Biochemist: The target is [Ribosomal protein bS18]-alanine N-acetyltransferase from Ichthyocystis, possibly one domain of it.
Target sequence: MLRFIRREDLPRLVEIDQVCHPHPCTLTQFEDLLRSGVWGVLIDLDGEILGYTLASVNVDYMDVLNIAVSPTARRSGLGILLLLALLTQAKACGCYKVMLEVRISNTNAFSLYRWAGFELVGRRYRYYYNITPSGPRNYEDALVMKCLLGEDLDL
Starting minibinder: NKESESEEEIKKALKKSANKALKIGKDSEDEEIQEKGKKLREALANPNSTVDELAKELVSFVVALYKKGVISFVQLFRLLRVVLPQ

Backbone model:
């Protein structure tokens, strides 16, 4: 089900990223991330990779770098599963918080993060880049969210 | 055989969590909960279900319970602990 990302998985992660993100990571960028020592897990169901997440653990906090679920597996709860995996790892590493950014238009992800105890703490003007075939290029704000990890997560 | 024993332990834990979740959701009139509960029960009844198949149906059903307000976030975590990394 959940397992660590290996180098051999990266071509499949590139494919998922290309359908999930306007500016997907290249194979080389994924390789550089793994070489840098970021934490990462994927969902593997009988050899089919359906989603993944990457995070950078800094001494006492975690930054979410990416989280993606294949369109064919949406509505199966896999996004929540990846999020629970992130929070579990952050707690195990002794992090006091987890930080992320989300496109202001991504109301479903925003709601999911709110539910998991993330709170809105900022907004970054024109943080994300959008390419539109019918008009001038434009930008989109990011919402900055954080989840504080305390002893209250007694699980 | 270590791989065989580990798979059996994981399957047992998945079935325990699934039965607990099904009991919690048994009286729900929600169409999604009923549909996903049926799929989870079918996977439990199938002796050939893999660990991954059971885990998939468990996650799908438990998340539906959570999205519909039947269980809390703490209950979500406890029911899905078996599929989370250590």
Structures and binding effects alike are computed here, the effects from an interface score, and nothing has been measured in an experiment. The first candidate carries Y66N. Tyr66 is in the binder's helix 3 and packs against the target's Trp115. What does asparagine do there?

Structural biologist: It is predicted to bind far worse, so the starting design remains the parent. The model no longer places Asn66 with any confidence, so there are no new contacts to read. A likely reason is that a small polar side chain cannot replace an aromatic ring beside tryptophan.

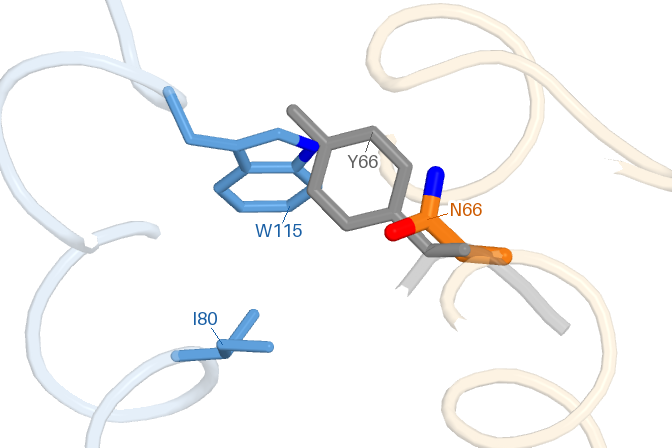
Close-up of Y66N, with the old side chain in gray, the new one in orange and the target's Ile80 and Trp115 in blue. These views use one predicted model apiece and draw its polar contacts as dashes; the description keeps to bonds found in a majority of the models.

Biochemist: Next is V83L, near the end of the binder's helix 4. Val83 only grazes Leu2 and Leu81 of the target. What does a slightly longer side chain change?

Structural biologist: This candidate is expected to be a far stronger binder, and V83L is carried forward into the new parent. Leu83 now packs against the target's Met1 and Leu81, and elsewhere the binder's Thr50 gains a hydrogen bond to the target's Asp46. Probably the larger greasy side chain fills space that valine leaves open.

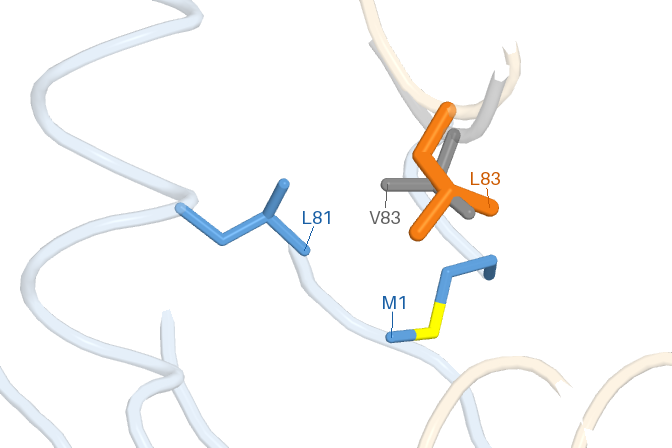
Close-up of V83L beside the target's Met1 and Leu81.

Biochemist: On that parent comes K67F. Lys67, one residue after Tyr66 in helix 3, also lies against the target's Trp115. Is phenylalanine a better neighbor for it?

Structural biologist: No, the swap is predicted to be very harmful, and the parent stands. Phe67 still packs on Trp115 and adds Ile80, but the binder loses Thr50's hydrogen bond to Asp46 and Phe77's packing on Leu155. Those distant losses may contribute, though the contacts don't show why they occur.

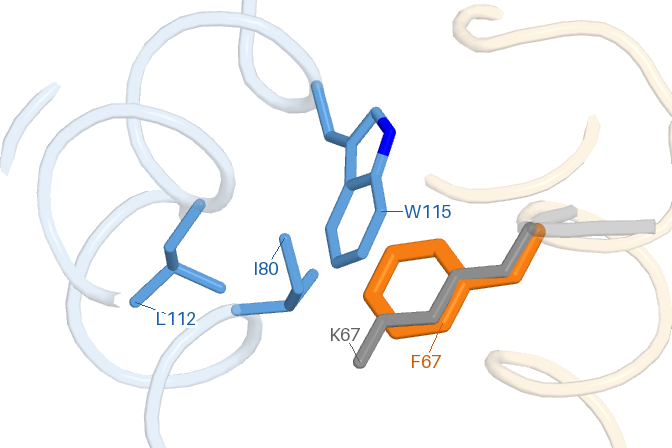
Close-up of K67F beside the target's Ile80, Leu112 and Trp115.

Biochemist: Then D52T, at the start of helix 3. Asp52 hydrogen-bonds to the backbone of the target's Met1 and Asp46 and packs on Leu45 and Asp46. It also sits close to two like charges, Asp44 and Asp46. Does removing its charge help?

Structural biologist: The candidate ranks far worse, and Asp52 stays. With threonine, the model finds no trustworthy arrangement at this spot. The inference is that aspartate's hydrogen bonds are worth more than the repulsion costs, and that the shorter threonine doesn't replace them.

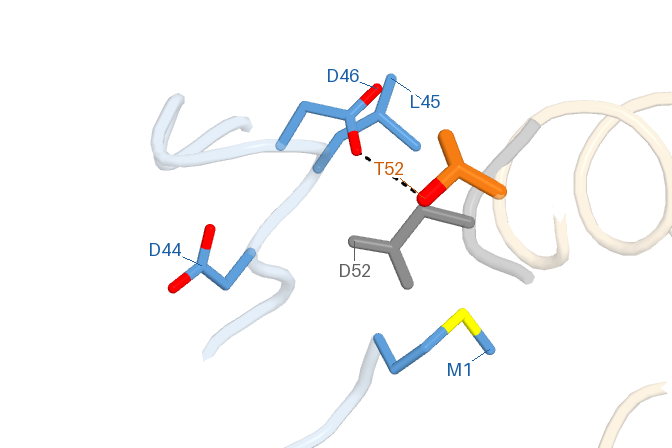
Close-up of D52T beside the target's Met1, Asp44, Leu45 and Asp46.

Biochemist: V74K is next, in helix 4. Val74 makes only slight contact with Leu155, at the target's C-terminal end. What happens with lysine?

Structural biologist: It is predicted to strengthen binding, so V74K joins V83L in the parent. Lys74 packs on Leu155, which valine hardly reaches. The target's tail also carries acidic residues, including Asp152 and Asp154, so a long, positively charged side chain probably suits the area.

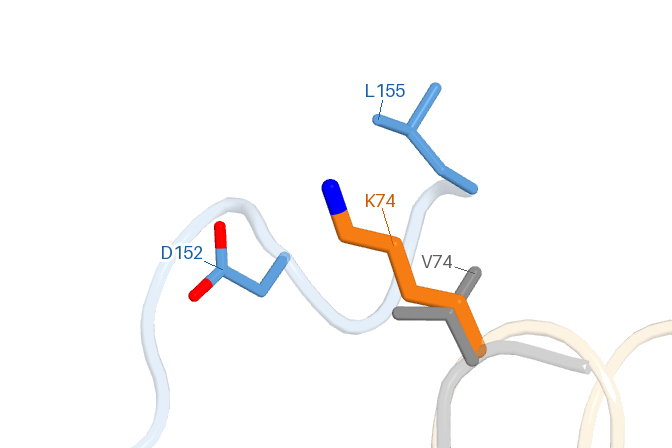
Close-up of V74K beside the target's Asp152 and Leu155.

Biochemist: Back to position 66, now with Y66F. In this parent, Tyr66 both packs on Trp115 and hydrogen-bonds to that target residue's backbone. Phenylalanine keeps the ring but drops the hydroxyl.

Structural biologist: The candidate ranks worse, and tyrosine is retained. Phe66 packs on Ile80 as well as Trp115, but it has no hydroxyl with which to make the hydrogen bond, which is the likeliest cost. The binder's Thr50 and Val59 also lose packing, on Asp46 and Leu81 respectively.

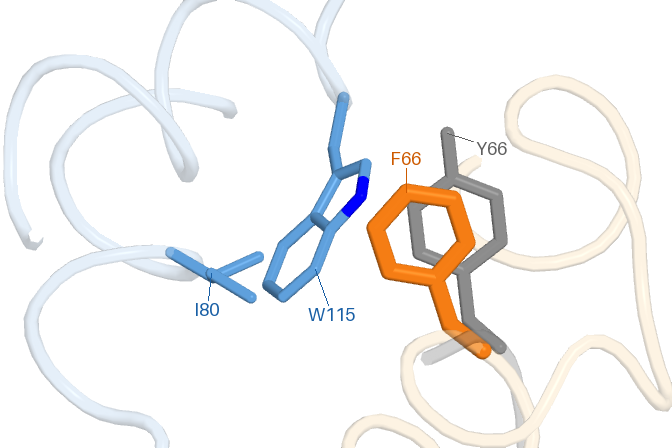
Close-up of Y66F beside the target's Ile80 and Trp115.

Biochemist: K67F comes up again, this time with Lys74 in the parent. Lys67 still packs on Trp115. Does the changed background alter the result?

Structural biologist: It doesn't: the swap is again predicted to weaken binding greatly, and it is not kept. Phe67 touches Ile80, Leu112 and Trp115, and the binder's Leu76 gains packing on Ile80. Against that, Thr50 loses both its hydrogen bond to Asp46 and its packing there. More greasy contact at position 67 is clearly not enough, and the contacts don't fully explain why.

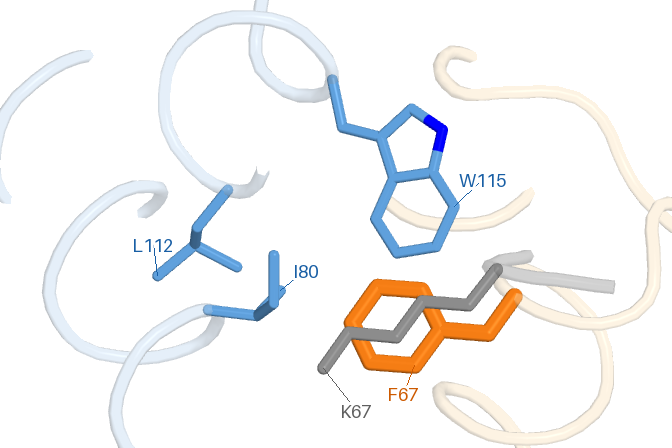
Close-up of K67F in the later parent, beside the target's Ile80, Leu112 and Trp115.

Biochemist: Now F77Y, in helix 4. In this parent, Phe77 packs on the target's Leu84. How does an added hydroxyl fare?

Structural biologist: It is expected to be a weaker binder, so Phe77 remains. Tyr77 packs on Leu155 instead. The binder's Phe73, Leu84 and Pro85 pick up contacts with Leu87, Thr88 and Leu2, while Lys36 loses its hydrogen bond to the backbone of Arg75 and Thr50 loses its contacts with Asp46. The lost hydrogen bonds may matter, but with so much shifting at once the cause is uncertain.

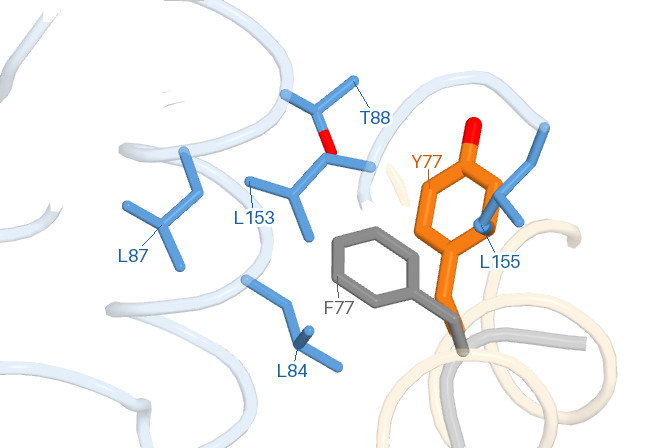
Close-up of F77Y beside the target's Leu84, Leu87, Thr88, Leu153 and Leu155.

Biochemist: The next candidate has K74L. Lys74 packs on Leu155; leucine is greasy too, but shorter and uncharged.

Structural biologist: It is predicted to bind far worse, and Lys74 stays in the parent. Leu74 has only marginal contact with Asp152 and Leu155, and Thr50 loses its packing on Asp46. Together with V74K, this suggests that lysine's length, its charge or both are useful near the acidic tail.

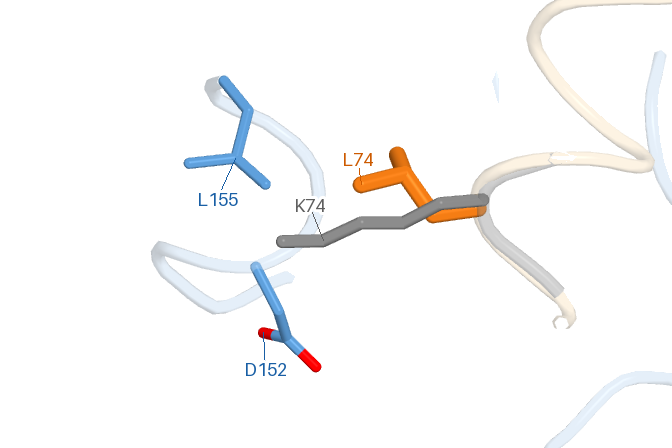
Close-up of K74L beside the target's Asp152 and Leu155.

Biochemist: Consider L76Y, also in helix 4. Leu76 packs on the target's Leu84. Can the site take an aromatic ring?

Structural biologist: Apparently not. The swap is predicted to be severely harmful, and leucine is kept. The modelled complex is too uncertain to assign Tyr76 any contacts. Tyrosine is bulkier and more polar than leucine, so it may simply not fit among the greasy residues here.

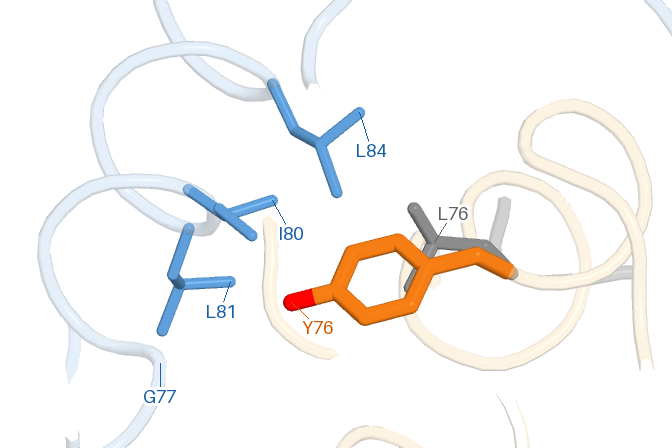
Close-up of L76Y beside the target's Gly77, Ile80, Leu81 and Leu84.

Biochemist: K67G removes the side chain at position 67 altogether, and with it whatever Lys67 packs against Trp115.

Structural biologist: Binding is predicted to weaken, though less drastically than with phenylalanine, and Lys67 stays. Gly67 hardly meets Trp115, and Thr50 loses its packing on Asp46. The simplest inference is that lysine's long chain provides useful cover for the tryptophan.

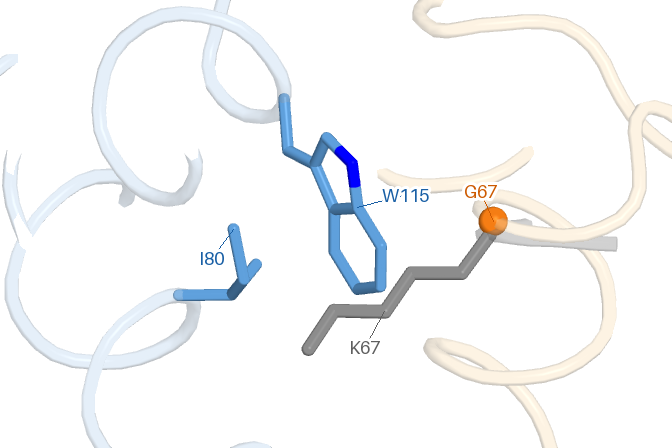
Close-up of K67G beside the target's Ile80 and Trp115.

Biochemist: Position 52 returns with D52Y. Asp52 still has its hydrogen bonds to the backbone of Met1 and Asp46, its packing on Leu45 and Asp46, and its two acidic neighbors. Would a large ring do?

Structural biologist: This candidate ranks far worse, leaving the parent unchanged. The predicted pose can't be relied on, so Tyr52's contacts are unknown. Tyrosine is much larger than aspartate and lacks its carboxylate, and either difference could be to blame.

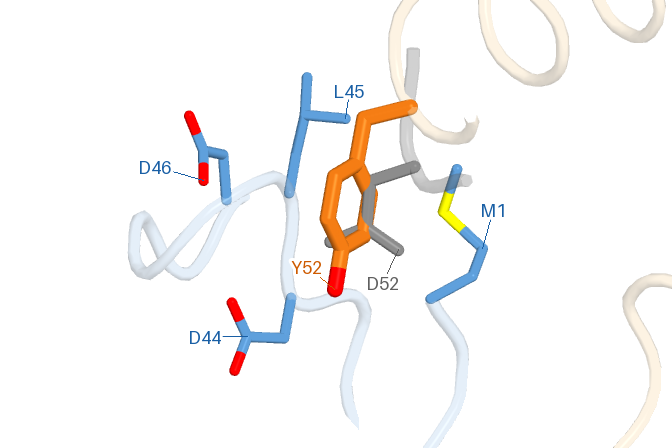
Close-up of D52Y beside the target's Met1, Asp44, Leu45 and Asp46.

Biochemist: And D52I, which offers the same spot a purely greasy, branched side chain in place of those hydrogen bonds?

Structural biologist: It too is expected to be a far weaker binder, and aspartate stays. Once more the model gives no dependable placement. Isoleucine's side chain cannot hydrogen-bond at all, which fits the view that Asp52 matters for its bonds to the target's backbone.

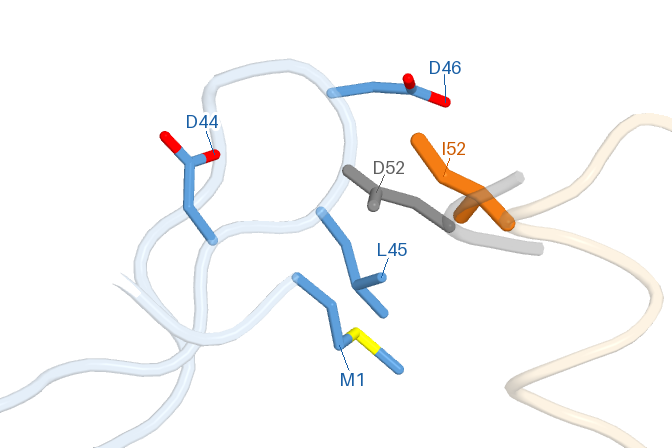
Close-up of D52I beside the target's Met1, Asp44, Leu45 and Asp46.

Biochemist: L84Y lies in the binder's C-terminal loop. The binder's Leu84 packs on the target's own Leu84 and on Ala85. What does tyrosine do?

Structural biologist: It is predicted to weaken binding greatly, so the binder keeps Leu84. No contacts can be read for Tyr84, because the model is unsure of the complex. A bulkier, more polar side chain is probably a poor match for this small greasy contact.

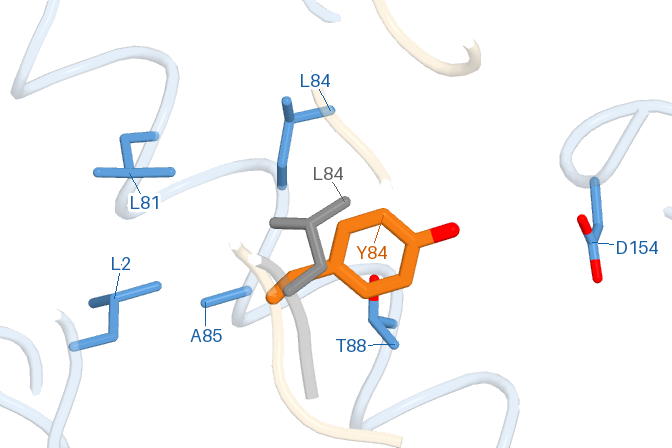
Close-up of L84Y beside the target's Leu2, Leu81, Leu84, Ala85, Thr88 and Asp154.

Biochemist: K56Y is in helix 3, one turn after Asp52. Lys56 packs only on the target's Leu45. Does an aromatic side chain suit this position?

Structural biologist: The candidate ranks better, and K56Y is carried forward with V83L and V74K. Tyr56 packs on Leu45, Leu50, Ser76 and Leu78, although Leu83 gives up its packing on Met1. A broad aromatic ring likely covers this mostly greasy patch better than lysine does.

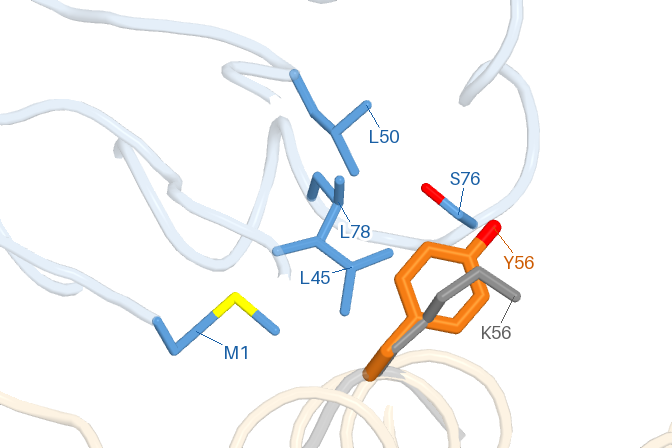
Close-up of K56Y beside the target's Met1, Leu45, Leu50, Ser76 and Leu78.

Biochemist: With Tyr56 in the parent, F77Y is tried again. Phe77 now packs on Leu155.

Structural biologist: This time it is predicted to be harmless, with binding about the same, so the parent keeps Phe77. Tyr77 packs on Leu155 just as phenylalanine does, which fits the lack of change. The earlier penalty therefore seems to depend on the rest of the design.

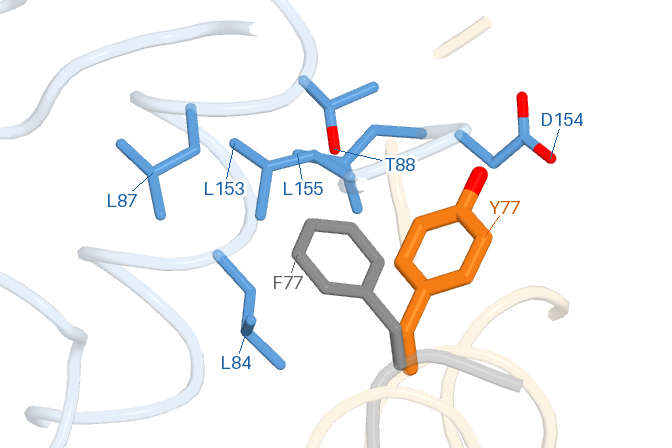
Close-up of F77Y in the later parent, beside the target's Leu84, Leu87, Thr88, Leu153, Asp154 and Leu155.

Biochemist: E53Q, beside Asp52, removes a negative charge that sits near the target's Asp46. Does that relief show?

Structural biologist: Not noticeably. Binding is predicted to stay about level, and Glu53 is retained. Gln53 makes only faint contact with Leu45 and Asp46. Perhaps the repulsion was weak to begin with.

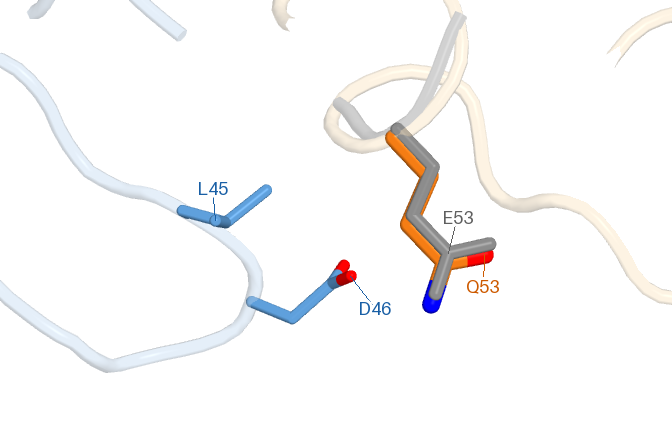
Close-up of E53Q beside the target's Leu45 and Asp46.

Biochemist: So which design stands at the end?

Structural biologist: The one combining V83L, V74K and K56Y, which is predicted to bind far better than the starting design, with a confidently modelled interface.
Final design: NKESESEEEIKKALKKSANKALKIGKDSEDEEIQEKGKKLREALANPNSTVDELAYELVSFVVALYKKGVISFKQLFRLLRVLLPQ

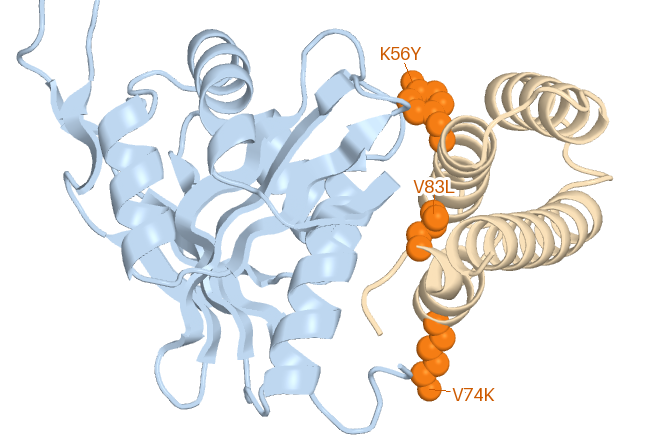
The whole final complex, with the target in pale blue, the binder in pale orange and the side chains that differ from the start as orange spheres.

Biochemist: What does this target want from a binder?

Structural biologist: The predictions favor a greasy core with a few well-placed polar groups. On the binder, Leu76 and Leu84 should stay leucine against the target's Leu84 and its neighbors, since tyrosine is predicted to be very harmful at either position. Leucine is favored over valine at 83, beside the target's Leu81.

Position 66 wants tyrosine, for both its ring against Trp115 and its hydrogen bond to that residue's backbone. Position 52 wants aspartate: threonine, tyrosine and isoleucine all fare far worse, despite the acidic residues nearby. Position 56 favors tyrosine over lysine, across Leu45, Leu50, Ser76 and Leu78.

Lysine is favored at 67, beside Trp115, where both phenylalanine and glycine are predicted to weaken binding. It is also favored at 74, near the target's acidic tail, where valine and leucine both do worse. In the final model, the binder's Arg78 forms a salt bridge with Asp154 in that tail, though no swap tests it.

Positions 53 and 77 look more forgiving: glutamine for glutamate changes little, and tyrosine for phenylalanine is harmful in one parent but neutral in another. What to avoid, on these predictions, is losing Asp52's hydrogen bonds, putting bulky rings at 76 or 84, and assuming that more greasy contact always helps, as K67F shows.